Mutating a nanobody against a Patescibacteria nucleotidyl transferase domain

The target is a polymerase nucleotidyl transferase domain-containing protein from the Patescibacteria group, and the stretch used here may be only one domain of it. Proteins of this family transfer nucleotides onto other molecules. The binder is a nanobody, a single antibody domain that makes most of its contacts through three loops, CDR1, CDR2 and CDR3. Both the structures and the binding outcomes described below are predictions computed from modeled complexes, and none of them was measured in a laboratory.

Target sequence: MGKIRTIKIIKKYAEKLKKEKFPFSSVYFFGSRVKGTNHKDSDIDVAVISSKFKNHFGKNSLKLWELRRDIDYRIEPHGFTEKDFANNADPFAYEIRKTGIKVA

Starting nanobody sequence: EVQLQASGGGLVQPGGSLRLSCAASGITGTILNMSWYRQAPGKQREVVATIYSRGRTRYQDSVEGRFTISRDMAKNTVYLQMNSLKPEDTAVYFCNALIDSSSVTDYWGQGTQVTVSS

A model of the two together, with the target as the first chain:
């Protein structure tokens, strides 16, 4: 699957989040599919930056997985607060900011 | 019926190590991720580490570099290697699996006590 088609899928996911009133400040595409080395079983790695994660990370993380169900089952969503996403000591957040593509 | 069996807790001195294990059985859907949570007295249960179906891992900041989550895919078993333990790691540790079937649901194992004291 090419990068352009993957970005279209992630944009549909972001629109689903808006429709279901899940607030976010940004959505990022990252991981191996950014490099174009994907196969049909590869994850579509997505970061969702939202204030919703500060107090109820587990519950809101479950919601992200539920909302992908009618979009694409390959989506692997990862929730971050804005503070956590900006944290330079977090190697995961750092990877996404350095190599990811902001799609919403 | 999904069942999670956690083990490996105990009493250890600061700086010591423990390895937790959690075996999942009765799976009727797709495991999206498996996690370790912990709960100290009077505190909310919090996520410590997660491993996703394709092996990506994610850690709470306070344990990054000290704890390692891993999985044996053939046994549907997740492990938490806990090194350089500190008194603040004292908690009941719970195994969790997030499973996608008719809906997305999480399942919890029994807690295992980890106590770090001098």
């Amino acid at each position: 699957m090419g990068k352009i088609r993957t970005i279209k899928i992630i944009k549909k996911y972001a629109e689903k989040l808006k429709k279901e009133k899940f607030p976010f400040s940004s959505v990022y595409f990252f991981g191996s599919r950014v490099k174009g080395t994907n196969h049909k079983d590869s994850d579509i790695d997505v970061a969702v930056i939202s204030s919703k994660f500060k107090n109820h990370f587990g519950k809101n993380s479950l919601k992200l997985w539920e909302l992908r169900r009618d979009i694409d089952y390959r989506i692997e969503p990862h929730g971050f607060t804005e503070k956590d996403f900006a944290n330079n000591a977090d190697p995961f957040a750092y990877e996404i900011r350095k190599t990811g593509i902001k799609v919403a | 019926e999904v069942q999670l069996q956690a083990s490996g807790g105990g009493l250890v001195q600061p700086g010591g190590s423990l390895r937790l294990s959690c075996a999942a059985s009765g799976i009727t859907g797709t495991i999206l991720n498996m996690s370790w949570y912990r709960q100290a007295p009077g505190k909310q249960r919090e996520v410590v580490a997660t491993i996703y179906s394709r092996g990506r891992t994610r850690y709470q900041d306070s344990v990054e570099g000290r704890f390692t989550i891993s999985r044996d895919m053939a046994k549907n078993t997740v492990y938490l290697q806990m090194n350089s333990l500190k008194p603040e790691d004292t908690a009941v540790y719970f195994c969790n699996a997030l499973i996608d079937s008719s809906s997305v649901t999480d399942y919890w194992g029994q807690g295992t006590q980890v106590t770090v004291s001098s």

Residues are numbered sequentially along each chain as shown, not by an antibody scheme. The site on the target had three kinds of surface close together. One was a helical patch with greasy and aromatic residues, chiefly F57, L62 and W65. Beside it on the same helix lay a charged stretch, E66, R68 and R69. The third was an acidic area made by D43, D45 and E76, with H78, G79, F80 and F92 nearby.

In the starting model, each part of the nanobody faced one of these surfaces. From CDR1, L32 packed on the target's W65. From CDR2, Y52 packed on W65, E76 and H78 and hydrogen-bonded to H78, while R54 paired with D43, R56 paired with D45 and E76, and R58 packed among F57, F80 and F92 and bonded to the backbone of G79. From CDR3, L98 and V104 covered L62 and W65, and D100 formed salt bridges with R68 and R69. Mutations were then tried in turn, each variant being compared with the incumbent, the best design so far.

The first variant carried S53K in CDR2. S53 had no steady contact with the target. Predicted affinity matched that of the incumbent, which stayed in place. K53 found no steady partner either, and a side chain that touches nothing before or after the change would be expected to matter little.

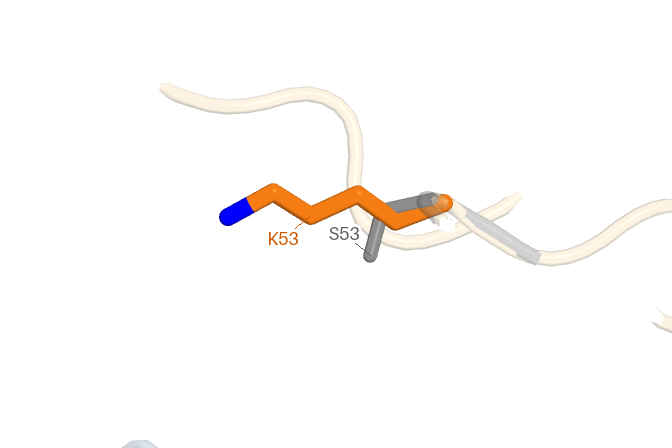
Close-up of S53K, with the old side chain in gray and the new one in orange; target residues would be blue, but none is close enough to be drawn. These views use one predicted model apiece and draw its polar contacts as dashes; the description keeps to bonds found in a majority of the models.

Next came Y52Q + R56I, both in CDR2. Y52 packed on W65, E76 and H78 with a hydrogen bond to H78, and R56 held salt bridges to D45 and E76 while packing on F92. Our calculations indicated that the pair strongly disfavored complex formation with the target, and the incumbent was kept. The model could not settle on a reliable placement, so there are no new contacts to read. A plausible reason is that the pair removed both an aromatic ring and a positive charge that faced acidic residues, though the two losses cannot be separated.

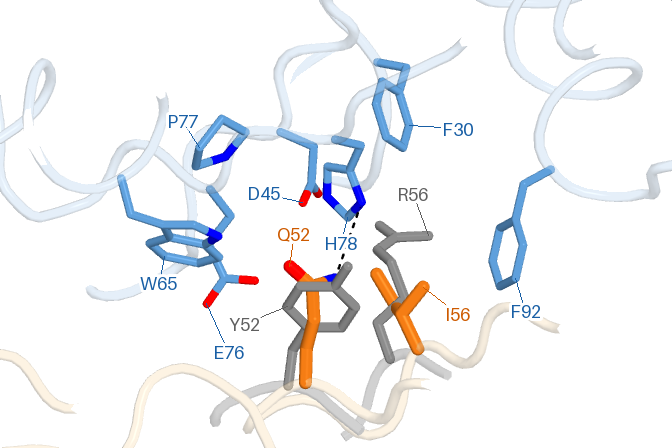
Close-up of Y52Q + R56I, with target residues including W65, D45, E76, H78 and F92.

The following variant was S101V in CDR3, where S101 made only marginal contact with the target's R69. The variant's engagement with the target likely remained steady, and the incumbent did not change. V101 sat just as loosely near R69, which suggests that the side chain here had little to gain or lose.

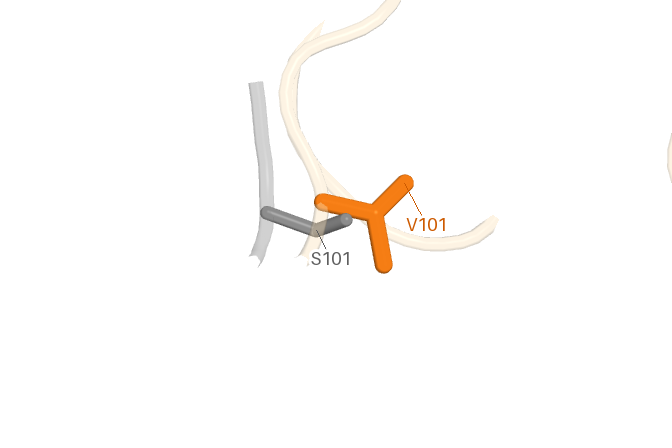
Close-up of S101V; no target residue is close enough to be drawn.

Y52F + D106E paired a CDR2 mutation with one in CDR3. Y52 had its packing on W65, E76 and H78 and its bond to H78, and D106 packed on L62. Our model estimated that the pair did not change binding, so neither mutation was carried forward. F52 kept the ring packing but, lacking a hydroxyl, lost the bond to H78. E106 only grazed L62, while T50 of the binder newly packed on F57. The contacts do not show clearly why losing the H78 bond cost nothing here.

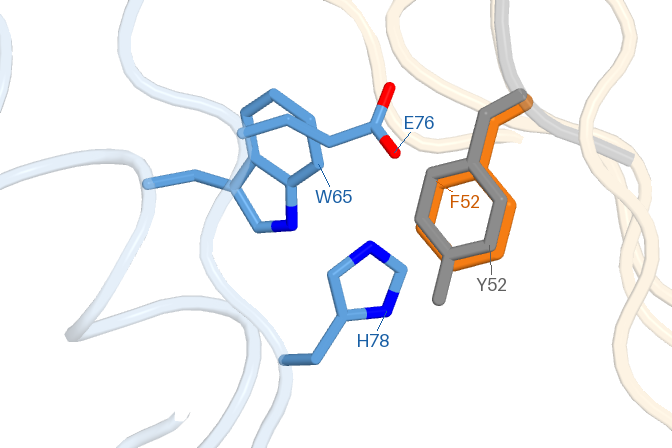
Close-up of Y52F from the Y52F + D106E variant, with target residues W65, E76 and H78.

D100E + S101G changed two neighbors in CDR3. D100 formed salt bridges with R68 and R69, and S101 made slight contact with R69. Predicted affinity increased relative to the incumbent, and this variant took its place, carrying both mutations forward. E100 kept both salt bridges and also packed on R69, while G101 stayed at the margin. Glutamate has the same charge as aspartate on a longer side chain, which may have suited the two arginines better, but the mutations were made together and the gain cannot be assigned to either.

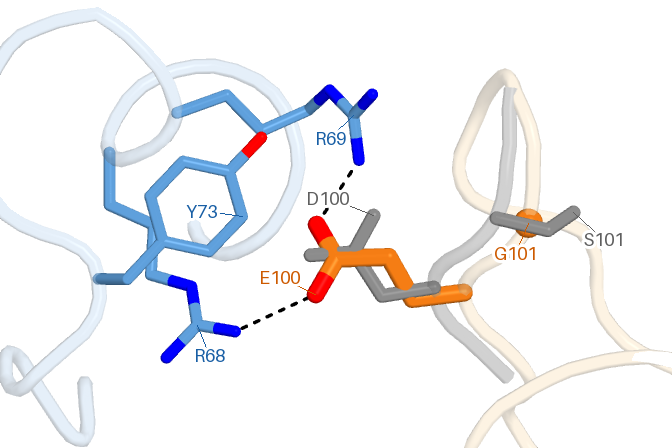
Close-up of D100E + S101G, with target residues R68, R69 and Y73.

On this new incumbent, R54T + S102Y was tried. R54, in CDR2, packed on D43 and formed a salt bridge with it, and S102, in CDR3, hydrogen-bonded to R69 through its backbone. Our calculations indicated that the pair disfavored complex formation with the target, and the incumbent stayed. T54 still packed on D43 and gained a hydrogen bond to E76, while the backbone bond from position 102 survived. The likeliest cost is the lost salt bridge, since threonine has no charge to offer D43, although S102Y may have contributed.

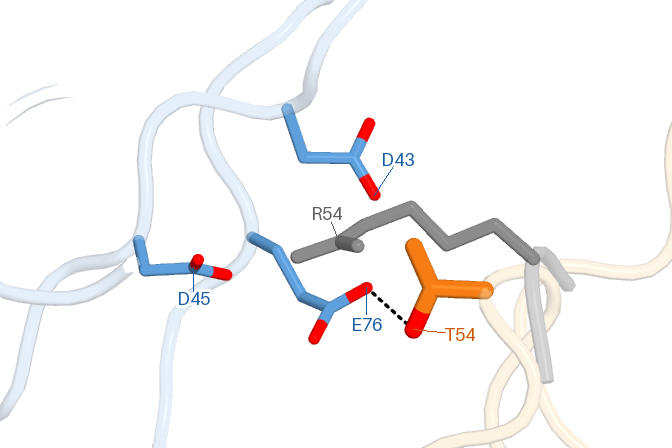
Close-up of R54T from the R54T + S102Y variant, with target residues D43, D45 and E76.

R58V + L98F altered CDR2 and CDR3 at once. R58 bonded to the backbone of G79 and packed on F80 and F92, and L98 packed on L62 and W65. The variant's engagement with the target likely faded, and by a wide margin, so the incumbent held. F98 reached more of the helix, touching G58 and S61 as well as L62 and W65, but V58 kept only F92. Valine's side chain cannot hydrogen-bond, so the lost G79 contact is a reasonable suspect, with the effect of L98F left unresolved.

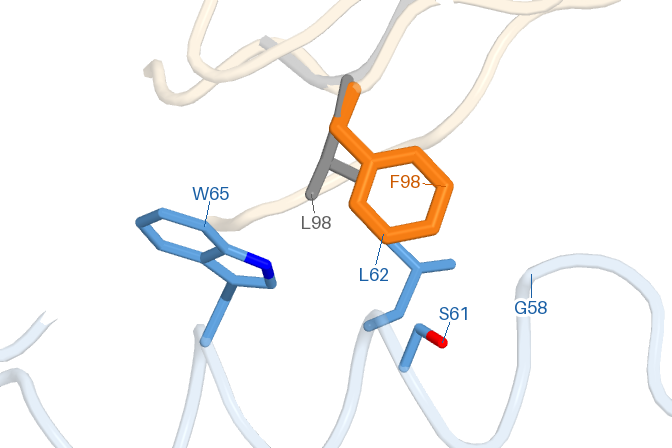
Close-up of L98F from the R58V + L98F variant, with target residues G58, S61, L62 and W65.

Y52F was then tested by itself on the incumbent, where Y52 packed on W65, E76 and H78 and bonded to H78. Our model estimated that it greatly diminished binding, and the tyrosine stayed. F52 again kept the packing and lost the H78 bond, and two contacts elsewhere also went: E64 on P91 and V104 on L62. The missing hydroxyl may have contributed, but the same swap had looked neutral on the starting design alongside D106E, and the contacts do not explain so large a difference.

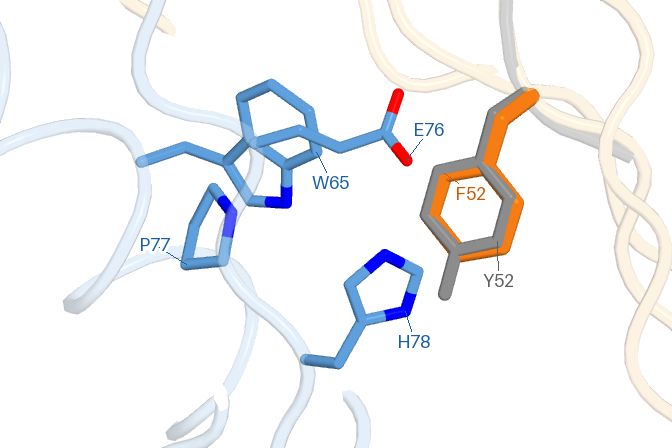
Close-up of Y52F, with target residues W65, E76, P77 and H78.

N33Q + V104Q joined a CDR1 mutation to one in CDR3. N33 made only slight contact with W65, whereas V104 packed on L62, W65 and E66 and held a backbone bond to E66. Predicted affinity decreased sharply relative to the incumbent, which was retained. Q33 gained a hydrogen bond to W65, but Q104 had no steady contact at all, and Y52 lost its packing on W65 and E76 and its bond to H78. A polar side chain is a poor match for the greasy surface that V104 had covered, which may explain much of the loss, though the pair was not split.

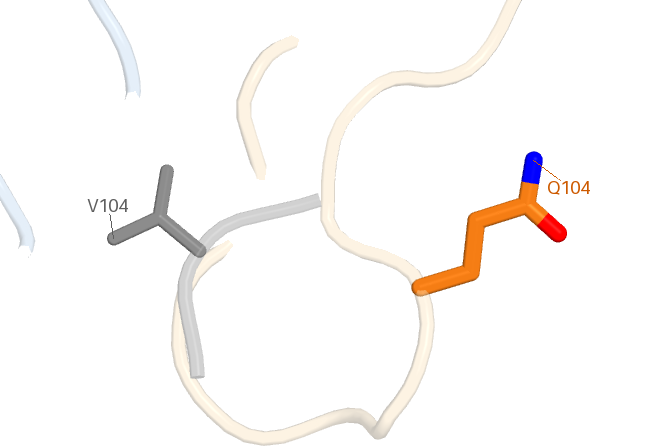
Close-up of V104Q from the N33Q + V104Q variant, with the old binder laid onto the new pose; no target residue is close enough to be drawn.

N33Y changed the same CDR1 position alone, starting from an asparagine that made little contact with W65. Our calculations indicated that it favored complex formation with the target, and the variant became the incumbent, with Y33 carried forward. Y33 packed on W65 and hydrogen-bonded to S61, while the backbone bond from V104 to E66 was lost. Tyrosine brings both an aromatic ring and a hydroxyl, so it could plausibly serve the greasy and the polar neighbor together.

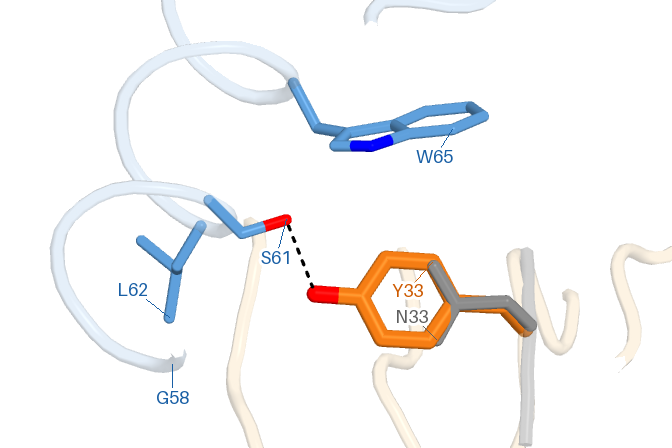
Close-up of N33Y, with target residues G58, S61, L62 and W65.

Y52H + R56D returned to CDR2. Y52 packed on W65, E76 and H78 and bonded to H78, and R56 bridged D45 and E76. The variant's engagement with the target likely faded severely, and the incumbent remained. No trustworthy placement emerged, so the new contacts are unknown. Putting a negative charge at position 56, where the partners were themselves acidic, would be expected to repel, but the share due to Y52H cannot be told apart.

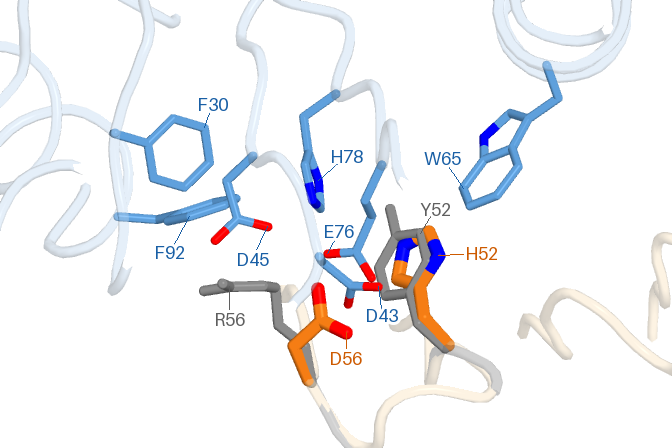
Close-up of Y52H + R56D, with the variant laid onto the earlier design's pose and target residues including D45, W65, E76 and H78.

R58S was a single mutation in CDR2. R58 bonded to the backbone of G79 and packed on F80 and F92. Our model estimated that it diminished binding, so the arginine was kept. S58 had no steady contact with the target. Y37 of the binder picked up a bond to the backbone of G58, evidently not enough to compensate. Serine is probably too short to replace what the arginine did.

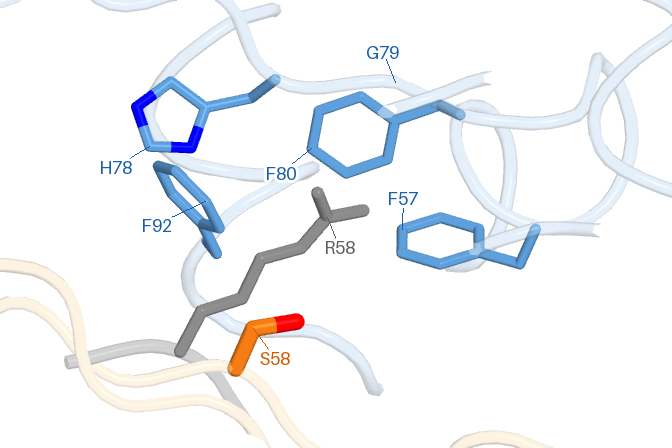
Close-up of R58S, with target residues F57, H78, G79, F80 and F92.

R54K + R58N changed two CDR2 arginines. R54 bonded to the backbone of D41 and packed on and paired with D43, and R58 had its bond to G79 and its packing on F80 and F92. Predicted affinity fell far below that of the incumbent, which stood. K54 kept only packing on D43, N58 kept only packing on F92, and the Y52 bond to H78 and the R56 salt bridge with E76 disappeared too. Asparagine is shorter than arginine and uncharged, which probably accounts for part of the loss. How much K54 added is unclear.

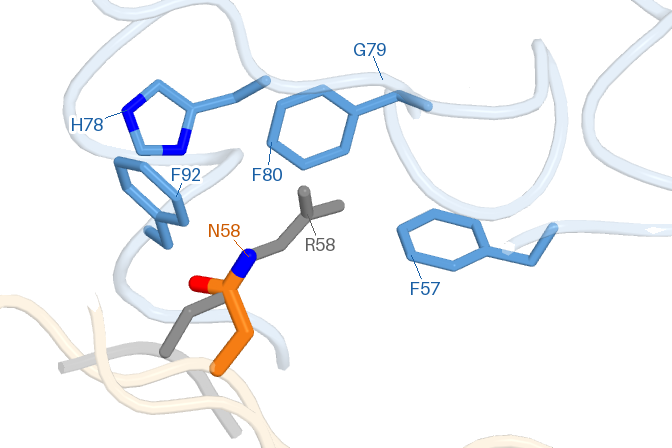
Close-up of R58N from the R54K + R58N variant, with target residues F57, H78, G79, F80 and F92.

Y33I + L98M changed CDR1 and CDR3. Y33 bonded to S61 and packed on W65, and L98 packed on L62 and W65. Our calculations indicated that the pair disfavored complex formation with the target, and the incumbent was unchanged. I33 still packed on W65 but lost the S61 bond, M98 added S61 to its packing, and R56 exchanged its salt bridge with E76 for one with E95. Isoleucine's side chain cannot hydrogen-bond, which may be the main cost, though L98M was not tested separately.

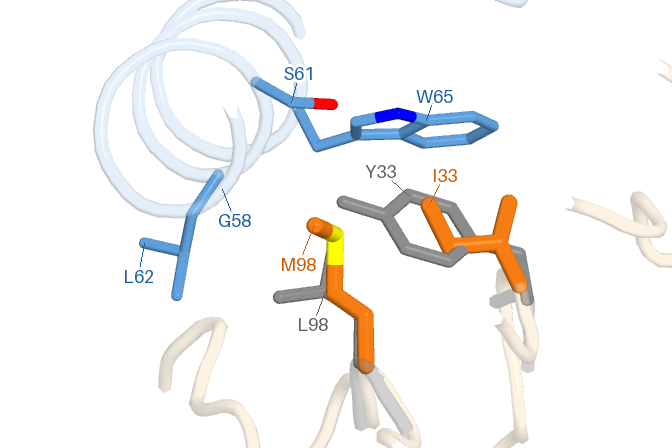
Close-up of Y33I + L98M, with target residues G58, S61, L62 and W65.

G101A + V104I made two small changes in CDR3. G101 made slight contact with R69, and V104 packed on L62 and E66. The variant's engagement with the target likely held steady, and the incumbent was kept. A101 formed a backbone bond to R69, and I104 packed on L62, W65, E66 and R69. Isoleucine is a slightly larger greasy side chain than valine, so it could fill the same role, but the contacts do not say why the additional ones brought no gain.

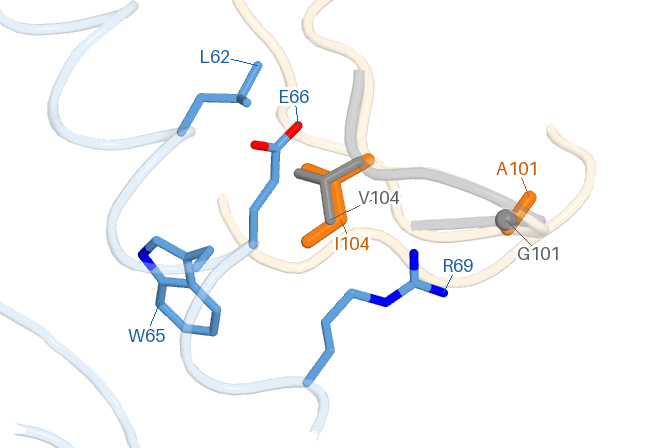
Close-up of G101A + V104I, with target residues L62, W65, E66 and R69.

Y33W replaced one aromatic residue in CDR1 with another. Y33 bonded to S61 and packed on W65. Our model estimated that it diminished binding, and the tyrosine remained. W33 still packed on W65, but the bond to S61 was gone, as was the packing of E64 on P91, while V104 gained contact with R69. The lost S61 bond is the likeliest reason, since aromatic packing was retained.

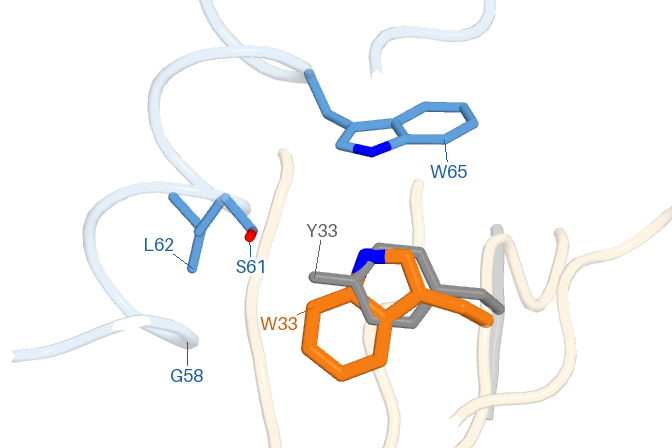
Close-up of Y33W, with target residues G58, S61, L62 and W65.

S53K was then tried again, now on the newer incumbent, where S53 still had no steady contact. Predicted affinity was matched to that of the incumbent, and the serine was kept. K53 made only a glancing approach to D43, and Y37 gained a bond to the backbone of G58. Opposite charges could attract here, but such a slight contact would be expected to add little.

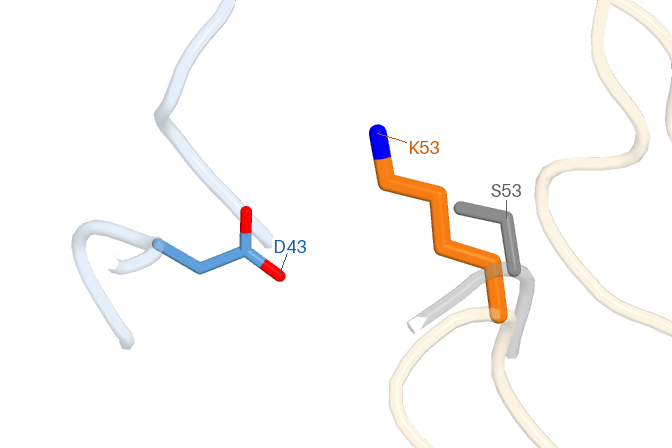
Close-up of S53K on the newer incumbent, with target residue D43.

R56I + R58G removed two CDR2 arginines together. R56 bridged D45 and E76, and R58 bonded to the backbone of G79 and packed on F80 and F92. Our calculations indicated that the pair strongly disfavored complex formation with the target, so both arginines stayed. The model again gave no dependable placement. Losing two positive charges near an acidic area is a likely cause, with no way to weigh one against the other.

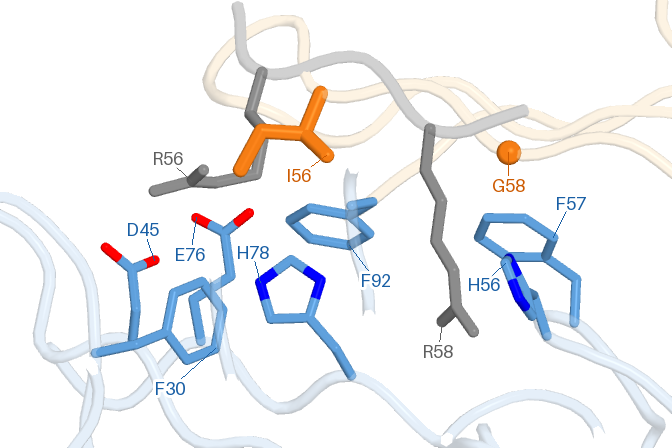
Close-up of R56I + R58G, with target residues including D45, E76, F57, H78 and F92.

Y33I was finally tested without a partner. Y33 had its bond to S61 and its packing on W65. The variant's engagement with the target likely faded, and the incumbent stood. I33 kept the packing on W65 and lost the S61 bond. Elsewhere, L98 moved its packing from W65 to S61, and R56 lost its salt bridge with E76. As in the earlier pairing with L98M, the missing hydrogen bond is the simplest explanation.

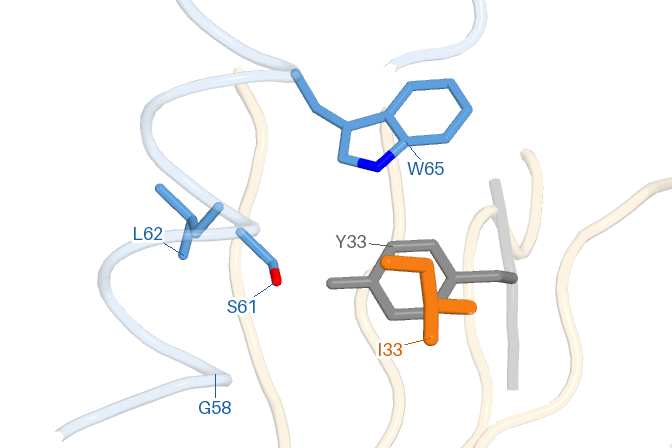
Close-up of Y33I, with target residues G58, S61, L62 and W65.

The overall best design was therefore the incumbent that carried D100E, S101G and N33Y. It was predicted to bind far better than the starting nanobody, in a confidently modeled complex, though whether it binds in reality is unknown.

Final nanobody sequence: EVQLQASGGGLVQPGGSLRLSCAASGITGTILYMSWYRQAPGKQREVVATIYSRGRTRYQDSVEGRFTISRDMAKNTVYLQMNSLKPEDTAVYFCNALIEGSSVTDYWGQGTQVTVSS

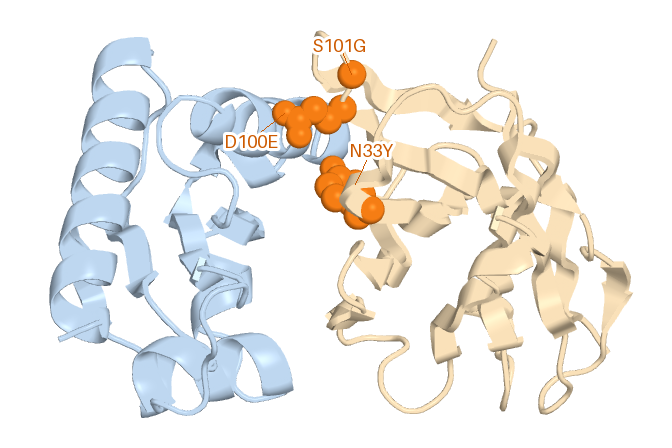
The whole final complex, with the target in pale blue, the binder in pale orange, and the side chains that differ from the start as orange spheres.

Taken together, the predictions favor a binder that answers each surface of this target in kind. Opposite S61 and W65, position 33 did best with tyrosine, which offers a ring and a hydroxyl at once. Isoleucine and tryptophan each kept the W65 contact, lost the S61 bond and scored as weaker.

Facing the acidic area, the predictions favor arginine at 54, 56 and 58. Position 58 has the clearest support, because serine alone was predicted to weaken binding and valine, asparagine and glycine all appeared in variants that fared far worse. The cases for 54 and 56 are less certain, since their replacements always came with another mutation, but none of those variants held its ground. Tyrosine is the safer choice at 52, although phenylalanine gave conflicting results there.

Opposite R68 and R69, an acid at position 100 suits the charges, and glutamate appeared in the better design, though its benefit was never separated from that of S101G. Against L62 and its neighbors, position 104 favors a greasy side chain: valine and isoleucine were both compatible with good predictions, while glutamine appeared in a variant that did far worse. Leucine at 98 is best left alone, as phenylalanine and methionine were seen only in weaker pairs.

Positions 53 and 101 tolerated change and offered little leverage. The changes to avoid are those that strip positive charge from the side facing D43, D45 and E76, place a negative charge there, or put a polar side chain at 104 against the greasy helix.